# Changes to a two-helix minibinder against a stable fly TNF family protein

Target, a TNF family profile domain-containing protein from Stomoxys calcitrans: MAAKKHWSYELIDMTFYTSNTDILEVEYEVKRISRGRYGFSGFLDFKTDLDDSVLVDVSLKRSQRREGPYRDTSMKAPNVTLSTAMNVYYKLMIMDTVAECCENAPVFKKRFETPLTKRRVIINECEMSQDGMPLIMPDGFYLLRTSFFGDNFHAYLDTLILITNE

Starting binder, 64 residues: NIKEEIANVAMAIEFLANLIIRMRKFMDDEGADEEDKEYLEVLEKQLKKFQKKLKKLMKEAKEQ

Predicted structure:
């Protein structure tokens, strides 16, 4: 039985950096779908197969102001292999959502096995899931950074979220 | 601010606890490989560290 969360979120912005667009390219925009509902659309283009030579880091920083300063929270997933990221974080928190709102998103029934094959994922108004998130989150601006570190590339996706409690 | 730090650590504890529960369920349902077992141990050690930190912060807050 899940307790009700008293916080809501607003997806403010998303930014992307890649050191090598021949490996990973991203384009997206954030839109309010309706009052209190926010989503993003665009694409994520994996231009080559990725394996466990790729490490994934997820960090979350918080600020009272949009401009900062942003300070680390203790919520993070530091430098895990791609397989761990896919089998623990992606499968358990993300996959069901993206399976509904994305084309060509990786979907697997049992266990993810490398490689994450070359593909262009089309994103159609995906909303962030609150599933697995804490019941209580302090008000503020949260900067979620998902980073990828490979042999010949580094990339990150920054997601800026405003949390408010009723 | 000590209240904010307590909230941040409590937030991390809840996140880790939920993740560990889900990971254990996944490992029970799908089978565990050695990487899964090693990562679960990492998460459990992190959870213990944050639980100790929260206890210290709450003690400090009472002394203020």
């Amino acid at each position: 039985m899940a307790a009700k969360k008293h916080w809501s979120y607003e997806l403010i912005d998303m930014t992307f950096y890649t050191s090598n667009t021949d490996i990973l390219e991203v384009e997206y925009e954030v839109k309010r779908i309706s009052r209190g509902r926010y989503g993003f659309s665009g694409f994520l283009d994996f231009k080559t197969d990725l394996d466990d030579s790729v490490l994934v880091d997820v960090s979350l920083k918080r600020s009272q102001r949009r401009e900062g300063p942003y300070r680390d929270t203790s919520m993070k997933a530091p430098n895990v292999t791609l397989s761990t990221a896919m089998n623990v974080y992606y499968k358990l928190m993300i996959m069901d959502t993206v399976a509904e709102c994305c084309e060509n998103a990786p979907v697997f029934k049992k266990r993810f096995e490398t490689p994450l094959t070359k593909r262009r994922v089309i994103i159609n108004e995906c909303e962030m899931s609150q599933d697995g998130m804490p019941l209580i989150m302090p008000d503020g601006f949260y900067l979620l950074r998902t980073s990828f570190f490979g042999d010949n590339f580094h990339a990150y996706l920054d997601t800026l979220i405003l949390i408010t409690n009723e | 601010n000590i209240k904010e730090e307590i909230a941040n650590v409590a937030m991390a504890i809840e996140f880790l606890a939920n993740l560990i529960i889900r990971m254990r369920k996944f490992m029970d349902d799908e089978g565990a490989d050695e990487e899964d077992k090693e990562y679960l141990e990492v998460l459990e050690k992190q959870l213990k560290k944050f639980q100790k930190k929260l206890k210290k912060l709450m003690k400090e807050a009472k002394e203020q």

The binder's first helix lies along a largely hydrophobic stretch of the target that includes Met75, Val88, Tyr89, Met93, Pro134 and Met137. The binder's loop and second helix meet target Thr81, Thr84, Tyr89 and Arg111. All structures and binding outcomes here are computed predictions, and none has been measured.

## N8V

Binder Asn8, in the first helix, only grazes target Arg62. Replacing it with valine gives a predicted gain. Val8 packs on target Thr73 and binder Ala7 reaches target Pro138, although binder Ala12 leaves target Ser74. A nonpolar side chain probably suits the threonine's methyl group better than an amide does. The change is carried forward.

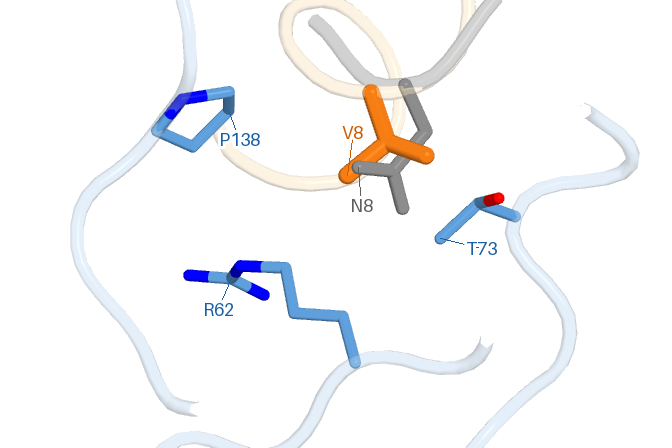
N8V beside target Arg62, Thr73 and Pro138, with the old side chain gray, the new one orange and target residues blue. Throughout, dashed lines are the polar contacts of just the one model drawn; the text goes by what most predictions agree on, which may be fewer bonds.

## V8A, M23L, E30K and E35D

Binder Val8, Met23 and Glu30 rest on target Thr73, Val88 and Lys110, respectively. Binder Glu35 hydrogen-bonds to target Thr81 and Thr84, near the like charge of target Asp52.

The mutant suffers a large predicted loss and cannot be placed reliably on the target. Trimming Val8 and facing a lysine with another lysine are plausible causes, but neither is isolated. The changes are dropped.

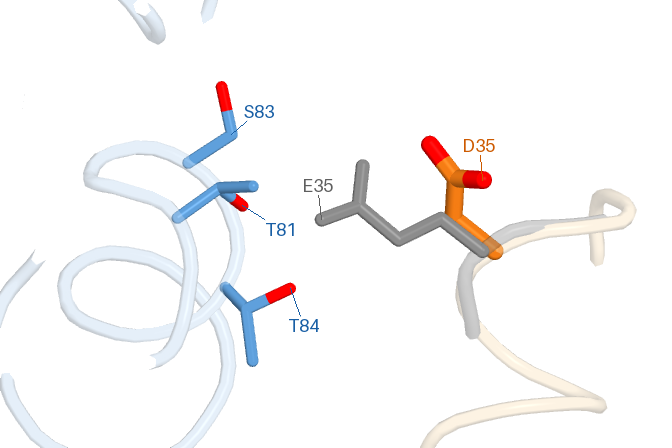
E35D, overlaid on the earlier design's pose, with target Thr81, Ser83 and Thr84.

## R22S

Binder Arg22 packs against target Asp131, forms a salt bridge with it and hydrogen-bonds to the backbone of target Leu92. With serine here, predicted binding is reduced. Ser22 touches Leu92 but makes neither polar link, presumably because it lacks arginine's reach and charge. Arg22 stays.

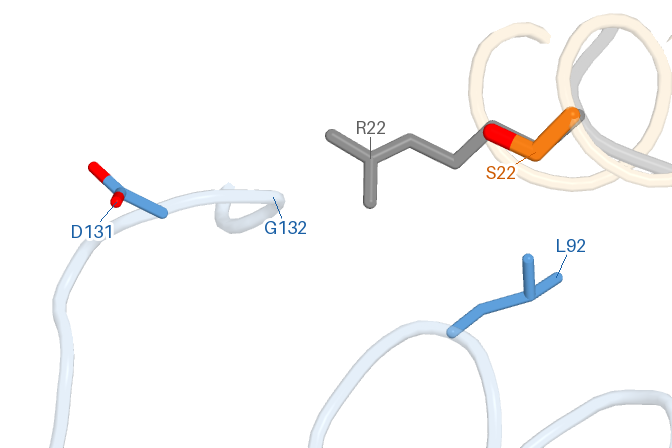
R22S with target Leu92, Asp131 and Gly132.

## E4D, A12V, D33S and F50H

Binder Glu4 pairs with target Arg62 and hydrogen-bonds to Gln64, while binder Ala12 brushes target Thr73 and Met75. In the binder's loop, Asp33 pairs with target Arg111, and in its second helix Phe50 rests on target Ser74.

Predicted binding is improved, and all four changes are kept. Asp4 retains the salt bridge, Val12 packs on target Met75, and Val8 now reaches target Arg62. Ser33 and His50 make only glancing contact. Added hydrophobic packing may outweigh the lost polar links, though no single change can be credited.

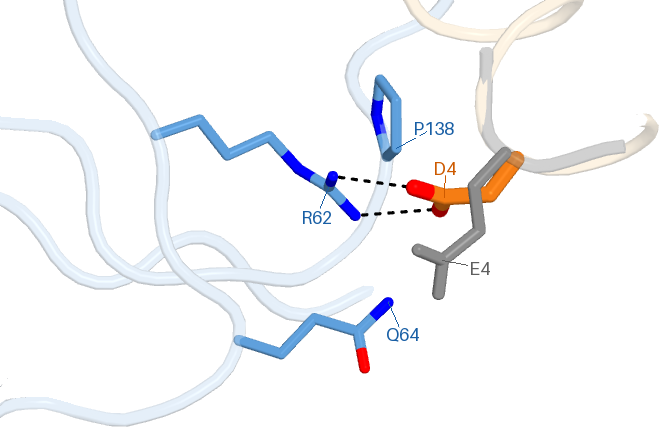
E4D with target Arg62, Gln64 and Pro138.

## F26A, E35R, D36E and L43F

Binder Phe26 lies against target Asn87, Lys91 and Arg111. Binder Glu35 bonds to target Thr81 and Thr84, Asp36 pairs with target Arg111, and Leu43 skims target Tyr89.

The result is a predicted loss, so the mutant is set aside. Ala26 has no lasting contact, Arg35 hardly meets the threonines, and binder Tyr39 loses its hold on target Val88 and its hydrogen bond to Tyr89. Glu36 keeps the salt bridge and Phe43 finds target Ala77, apparently without making up the difference.

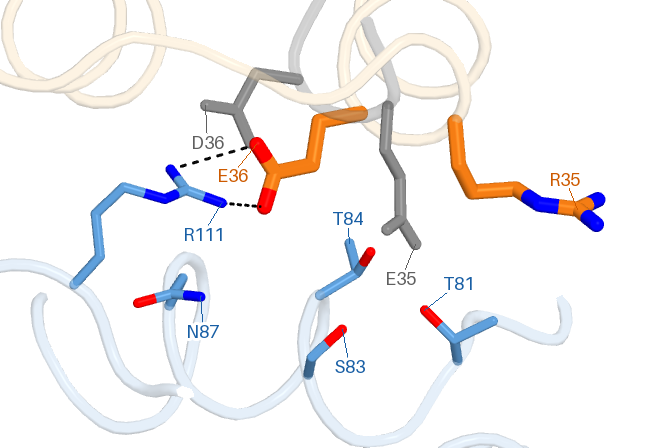
E35R and D36E with target Thr81, Ser83, Thr84, Asn87 and Arg111.

## F26N and E30Y

Binder Phe26 covers target Asn87, Lys91 and Arg111, and binder Glu30 leans on target Lys110. Together these changes bring a predicted gain and join the best design so far.

Asn26 hydrogen-bonds to target Lys91 and packs on it and Leu92. Tyr30 spans target Lys109 and Lys110, although binder Gly31 loses its backbone bond to target Arg111. An amide can accept a bond from lysine's tip and a ring can lie along its carbon chain, so either change could be responsible.

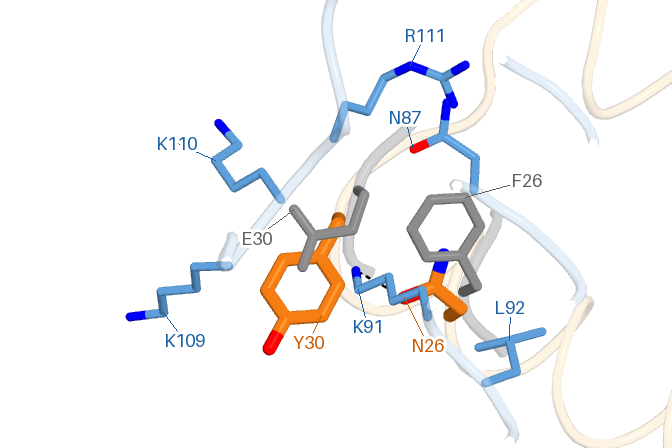
F26N and E30Y with target Asn87, Lys91, Leu92, Lys109, Lys110 and Arg111.

## E14D and D36E

Binder Glu14 packs on target Pro134 and Leu135 and bonds to the latter's backbone, while binder Asp36 pairs with target Arg111. Predicted binding is unchanged, and neither change is adopted. Both new acids preserve those polar links. Glu36 adds a hydrogen bond to target Asn87, perhaps offsetting lost packing, such as that of binder Leu19 on target Val88.

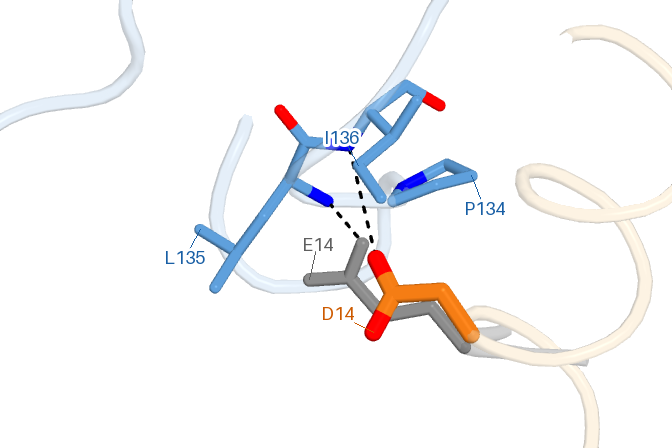
E14D with target Pro134, Leu135 and Ile136.

## A7I and E14I

Binder Ala7 touches target Pro138, and binder Glu14 holds the target's Pro134–Leu135 stretch. Two isoleucines leave predicted binding about level and are not kept. Ile7 stays on Pro138, while Ile14 gives up the backbone bond and packs on target Pro134 and Ile136. Binder Glu35 also loses its threonine bonds. Nonpolar contact may compensate at position 14.

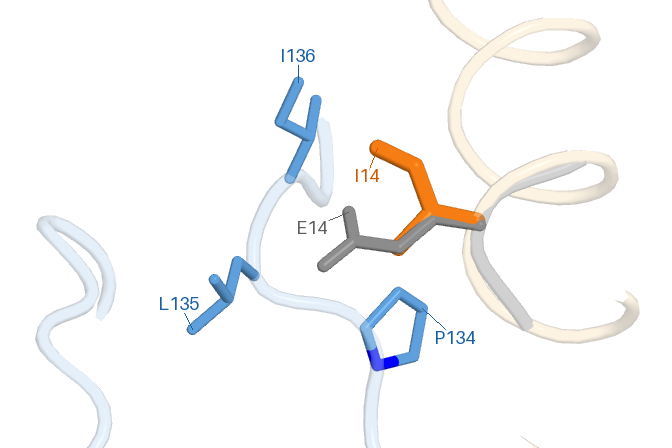
E14I with target Pro134, Leu135 and Ile136.

## L19K, S33A, E35D and L43M

Binder Leu19 sits on target Val88 and Tyr89, and Glu35 bonds to target Thr81 and Thr84. Binder Ser33 and Leu43 only graze target Arg111 and Tyr89, respectively.

Predicted binding is sharply reduced, and the changes are discarded. Lys19 keeps only Tyr89, Asp35 scarcely reaches the threonines, Ala33 remains marginal and Met43 has no stable contact. A charge in the hydrophobic patch is the likeliest cost, though the other changes may contribute.

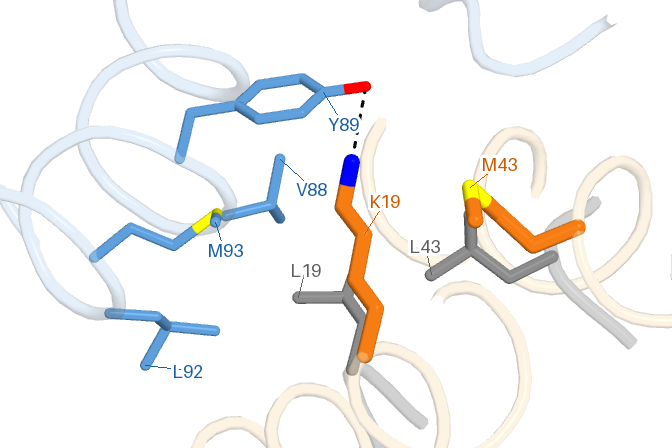
L19K and L43M with target Val88, Tyr89, Leu92 and Met93.

## M11F and M23R

Binder Met11 nestles among target Thr73, Met75, Pro134, Met137, Pro138 and Tyr142. Binder Met23 packs on target Val88 and Leu92.

A large predicted loss follows, so both methionines stay. Phe11 reaches target Leu60 but leaves Thr73, Met75 and Pro138. Arg23 exchanges its packing for a bond to the backbone of target Asn87, and binder Leu19 slips off target Val88 and Tyr89. The rigid ring may fit poorly, the charge may disturb the nonpolar patch, or both.

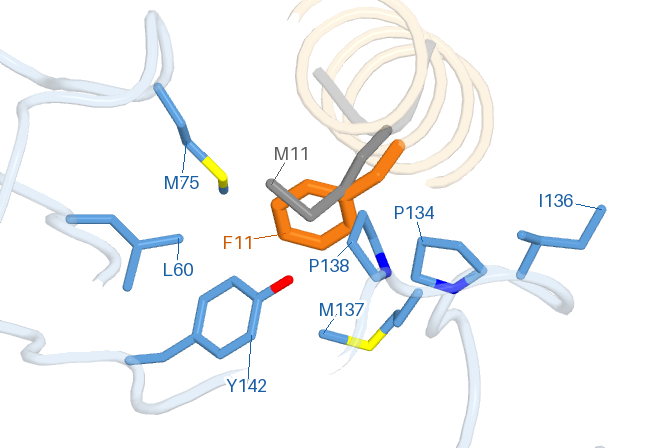
M11F with target Leu60, Met75, Pro134, Ile136, Met137, Pro138 and Tyr142.

## S33N

Binder Ser33, in the loop, makes slight contact with target Arg111. Asparagine makes no appreciable difference to predicted binding. Its contact is equally faint, suggesting that neither neutral side chain contributes much. Ser33 remains.

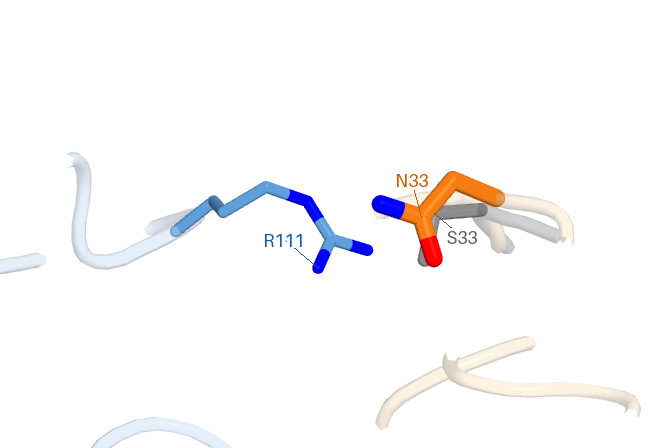
S33N with target Arg111.

## V8I

Binder Val8 packs on target Arg62 and Thr73. With isoleucine, predicted binding holds steady. Ile8 also reaches target Pro138, but binder Met11 loses that contact, so the extra carbon may simply redistribute packing. Valine is retained.

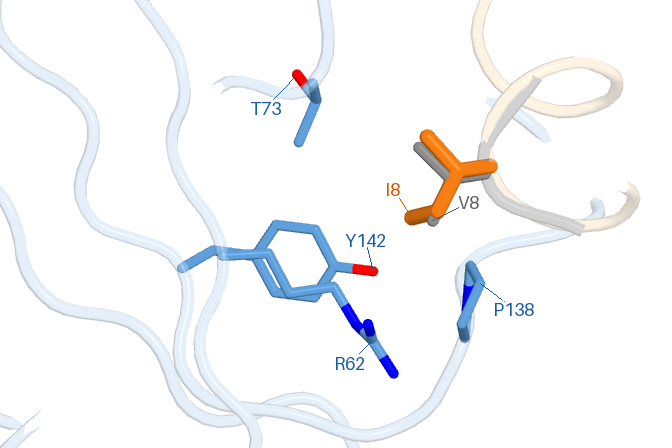
V8I with target Arg62, Thr73, Pro138 and Tyr142.

## A7I

Binder Ala7 rests on target Pro138, and this time it is changed alone. There is neither a predicted gain nor a loss. The larger Ile7 finds no new partner, so alanine appears sufficient and stays.

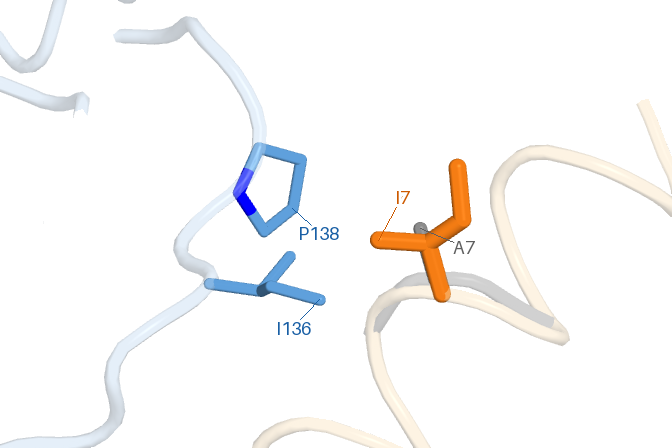
A7I with target Ile136 and Pro138.

## E34K, D36E, H50N and E63A

Binder Glu34 and Glu63 have no lasting target contact. Binder Asp36 pairs with target Arg111, and His50 now packs on target Ser74.

Predicted binding is essentially unchanged, and the mutant is not pursued. Glu36 keeps the salt bridge and bonds to target Asn87, Asn50 bonds to Ser74, and Lys34 and Ala63 remain off the interface. Lost packing by binder Met11, Leu19 and Tyr30 may cancel the new bonds.

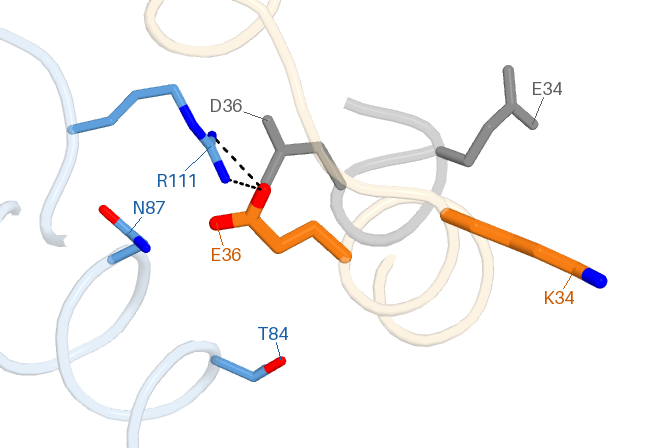
D36E and E34K with target Thr84, Asn87 and Arg111.

## A7L

Leucine replaces binder Ala7, the neighbor of target Pro138. The mutant matches the best design so far in predicted binding and is not kept. Like isoleucine, Leu7 packs only on the proline, suggesting that extra bulk has little to engage.

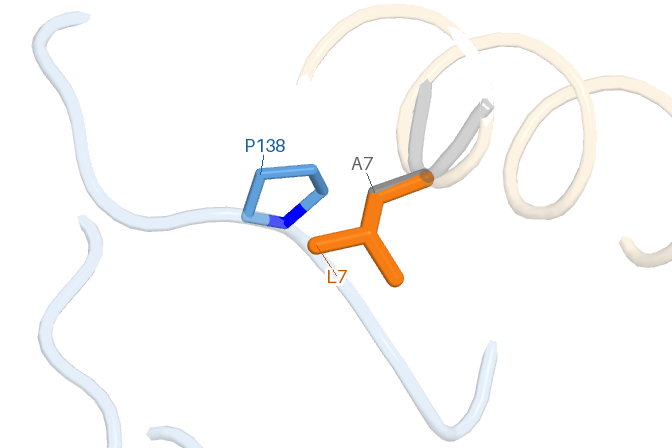
A7L with target Pro138.

## Y30F

Binder Tyr30 lies across target Lys109 and Lys110. Removing its hydroxyl leaves predicted binding unchanged. Phe30 touches the same lysines, so the contact probably depends on the side chain's nonpolar part. Tyr30 stays.

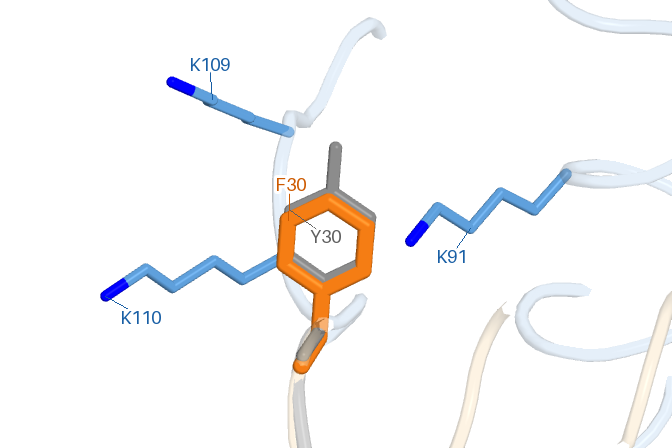
Y30F with target Lys91, Lys109 and Lys110.

## E14Q, F15M, L19V and Y30I

Binder Glu14 holds target Pro134 and Leu135, and Phe15 packs on target Met75 and Met93. Binder Leu19 covers target Val88 and Tyr89, and Tyr30 covers target Lys109 and Lys110.

The changes amount to no clear predicted gain or loss, and none is retained. Gln14 keeps the backbone bond, Met15 meets target Leu60, Met75 and Pro134, Val19 meets target Tyr89 and Met93, and Ile30 keeps target Lys110. The nonpolar positions stay nonpolar, which may explain the tolerance.

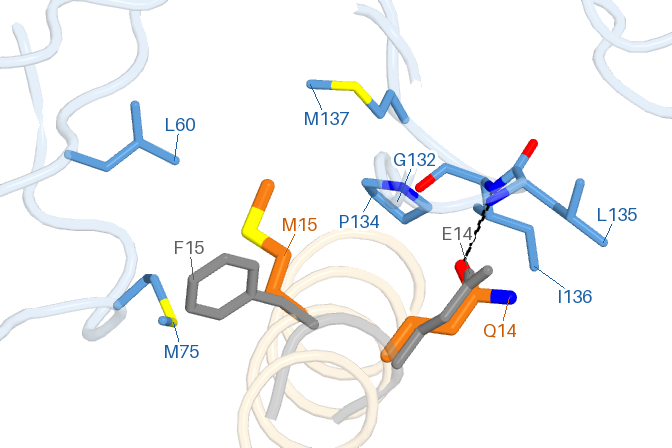
F15M and E14Q with target Leu60, Met75, Gly132, Pro134, Leu135, Ile136 and Met137.

## E35N

Binder Glu35 hydrogen-bonds to target Thr81 and Thr84. Predicted binding is about the same with asparagine, which bonds only to Thr84. Neither the charge nor the Thr81 bond seems essential. Glu35 is left in place.

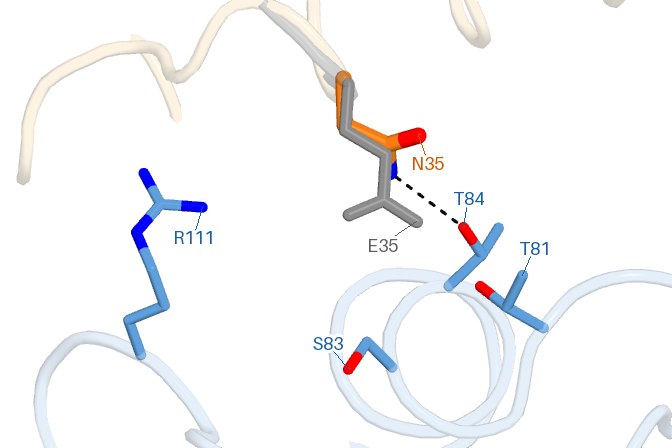
E35N with target Thr81, Ser83, Thr84 and Arg111.

## M11I, N26G, D36Q and Y39W

Binder Met11 fills the hollow around target Met75, Met137 and Tyr142. Binder Asn26 bonds to target Lys91, and Asp36 pairs with target Arg111. Binder Tyr39 packs on target Val80, Thr84, Val88 and Tyr89, also hydrogen-bonding to Tyr89.

The predicted loss is large, no dependable pose emerges, and the mutant is rejected. The changes reshape two well-packed side chains, remove a charge and put flexible glycine in a helix, but their effects cannot be separated.

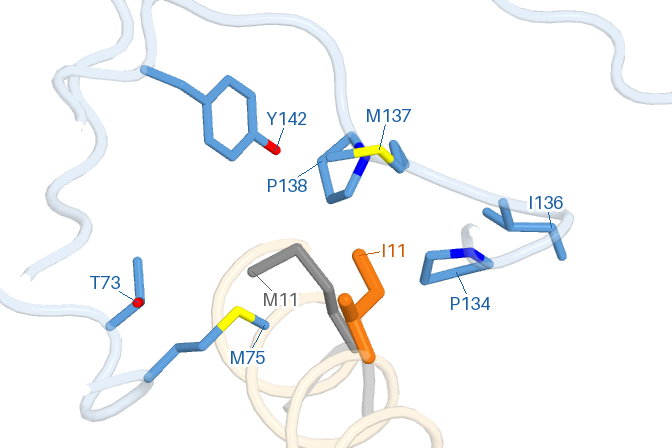
M11I with target Thr73, Met75, Pro134, Ile136, Met137, Pro138 and Tyr142.

## The best design and what the target favors

The best design overall carries E4D, N8V, A12V, F26N, E30Y, D33S and F50H. Its interface is modelled with confidence, and its predicted binding is greatly improved over the start.

Final sequence: NIKDEIAVVAMVIEFLANLIIRMRKNMDDYGASEEDKEYLEVLEKQLKKHQKKLKKLMKEAKEQ

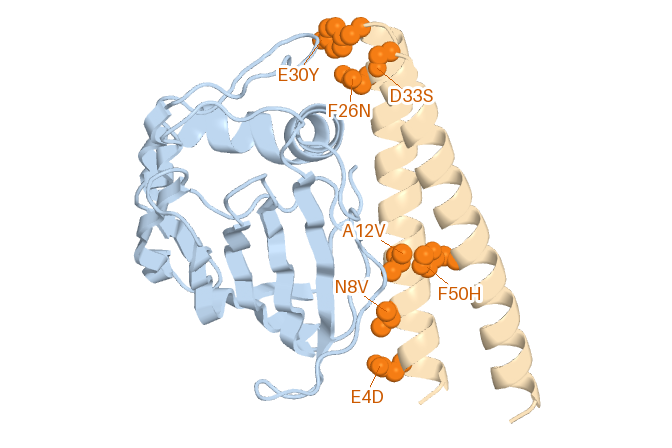
The final complex, with the target pale blue, the binder pale orange and side chains that differ from the start as orange spheres.

The predictions favor a nonpolar face on the binder's first helix. It has valine or isoleucine at 8, Met11 in the hollow by target Met137 and Tyr142, and Val12 and Phe15 on target Met75. Binder Leu19, Met23 and Tyr39 cover the patch around target Val88 and Tyr89.

Around this core, the favored design pairs binder Arg22 with target Asp131, and acids at 4 and 36 with target Arg62 and Arg111. Binder Asn26 meets target Lys91, while tyrosine or phenylalanine at 30 lies along target Lys109 and Lys110. Binder positions 7 and 14 tolerate variety, and glutamate or asparagine serves at 35.

The clearest thing to avoid is cutting binder Arg22 back to serine. Positive charges at 19 or 23, replacements for Met11 or Tyr39, and aspartate at 35 also warrant caution: each appears only in mutants with large predicted losses, though always alongside other changes.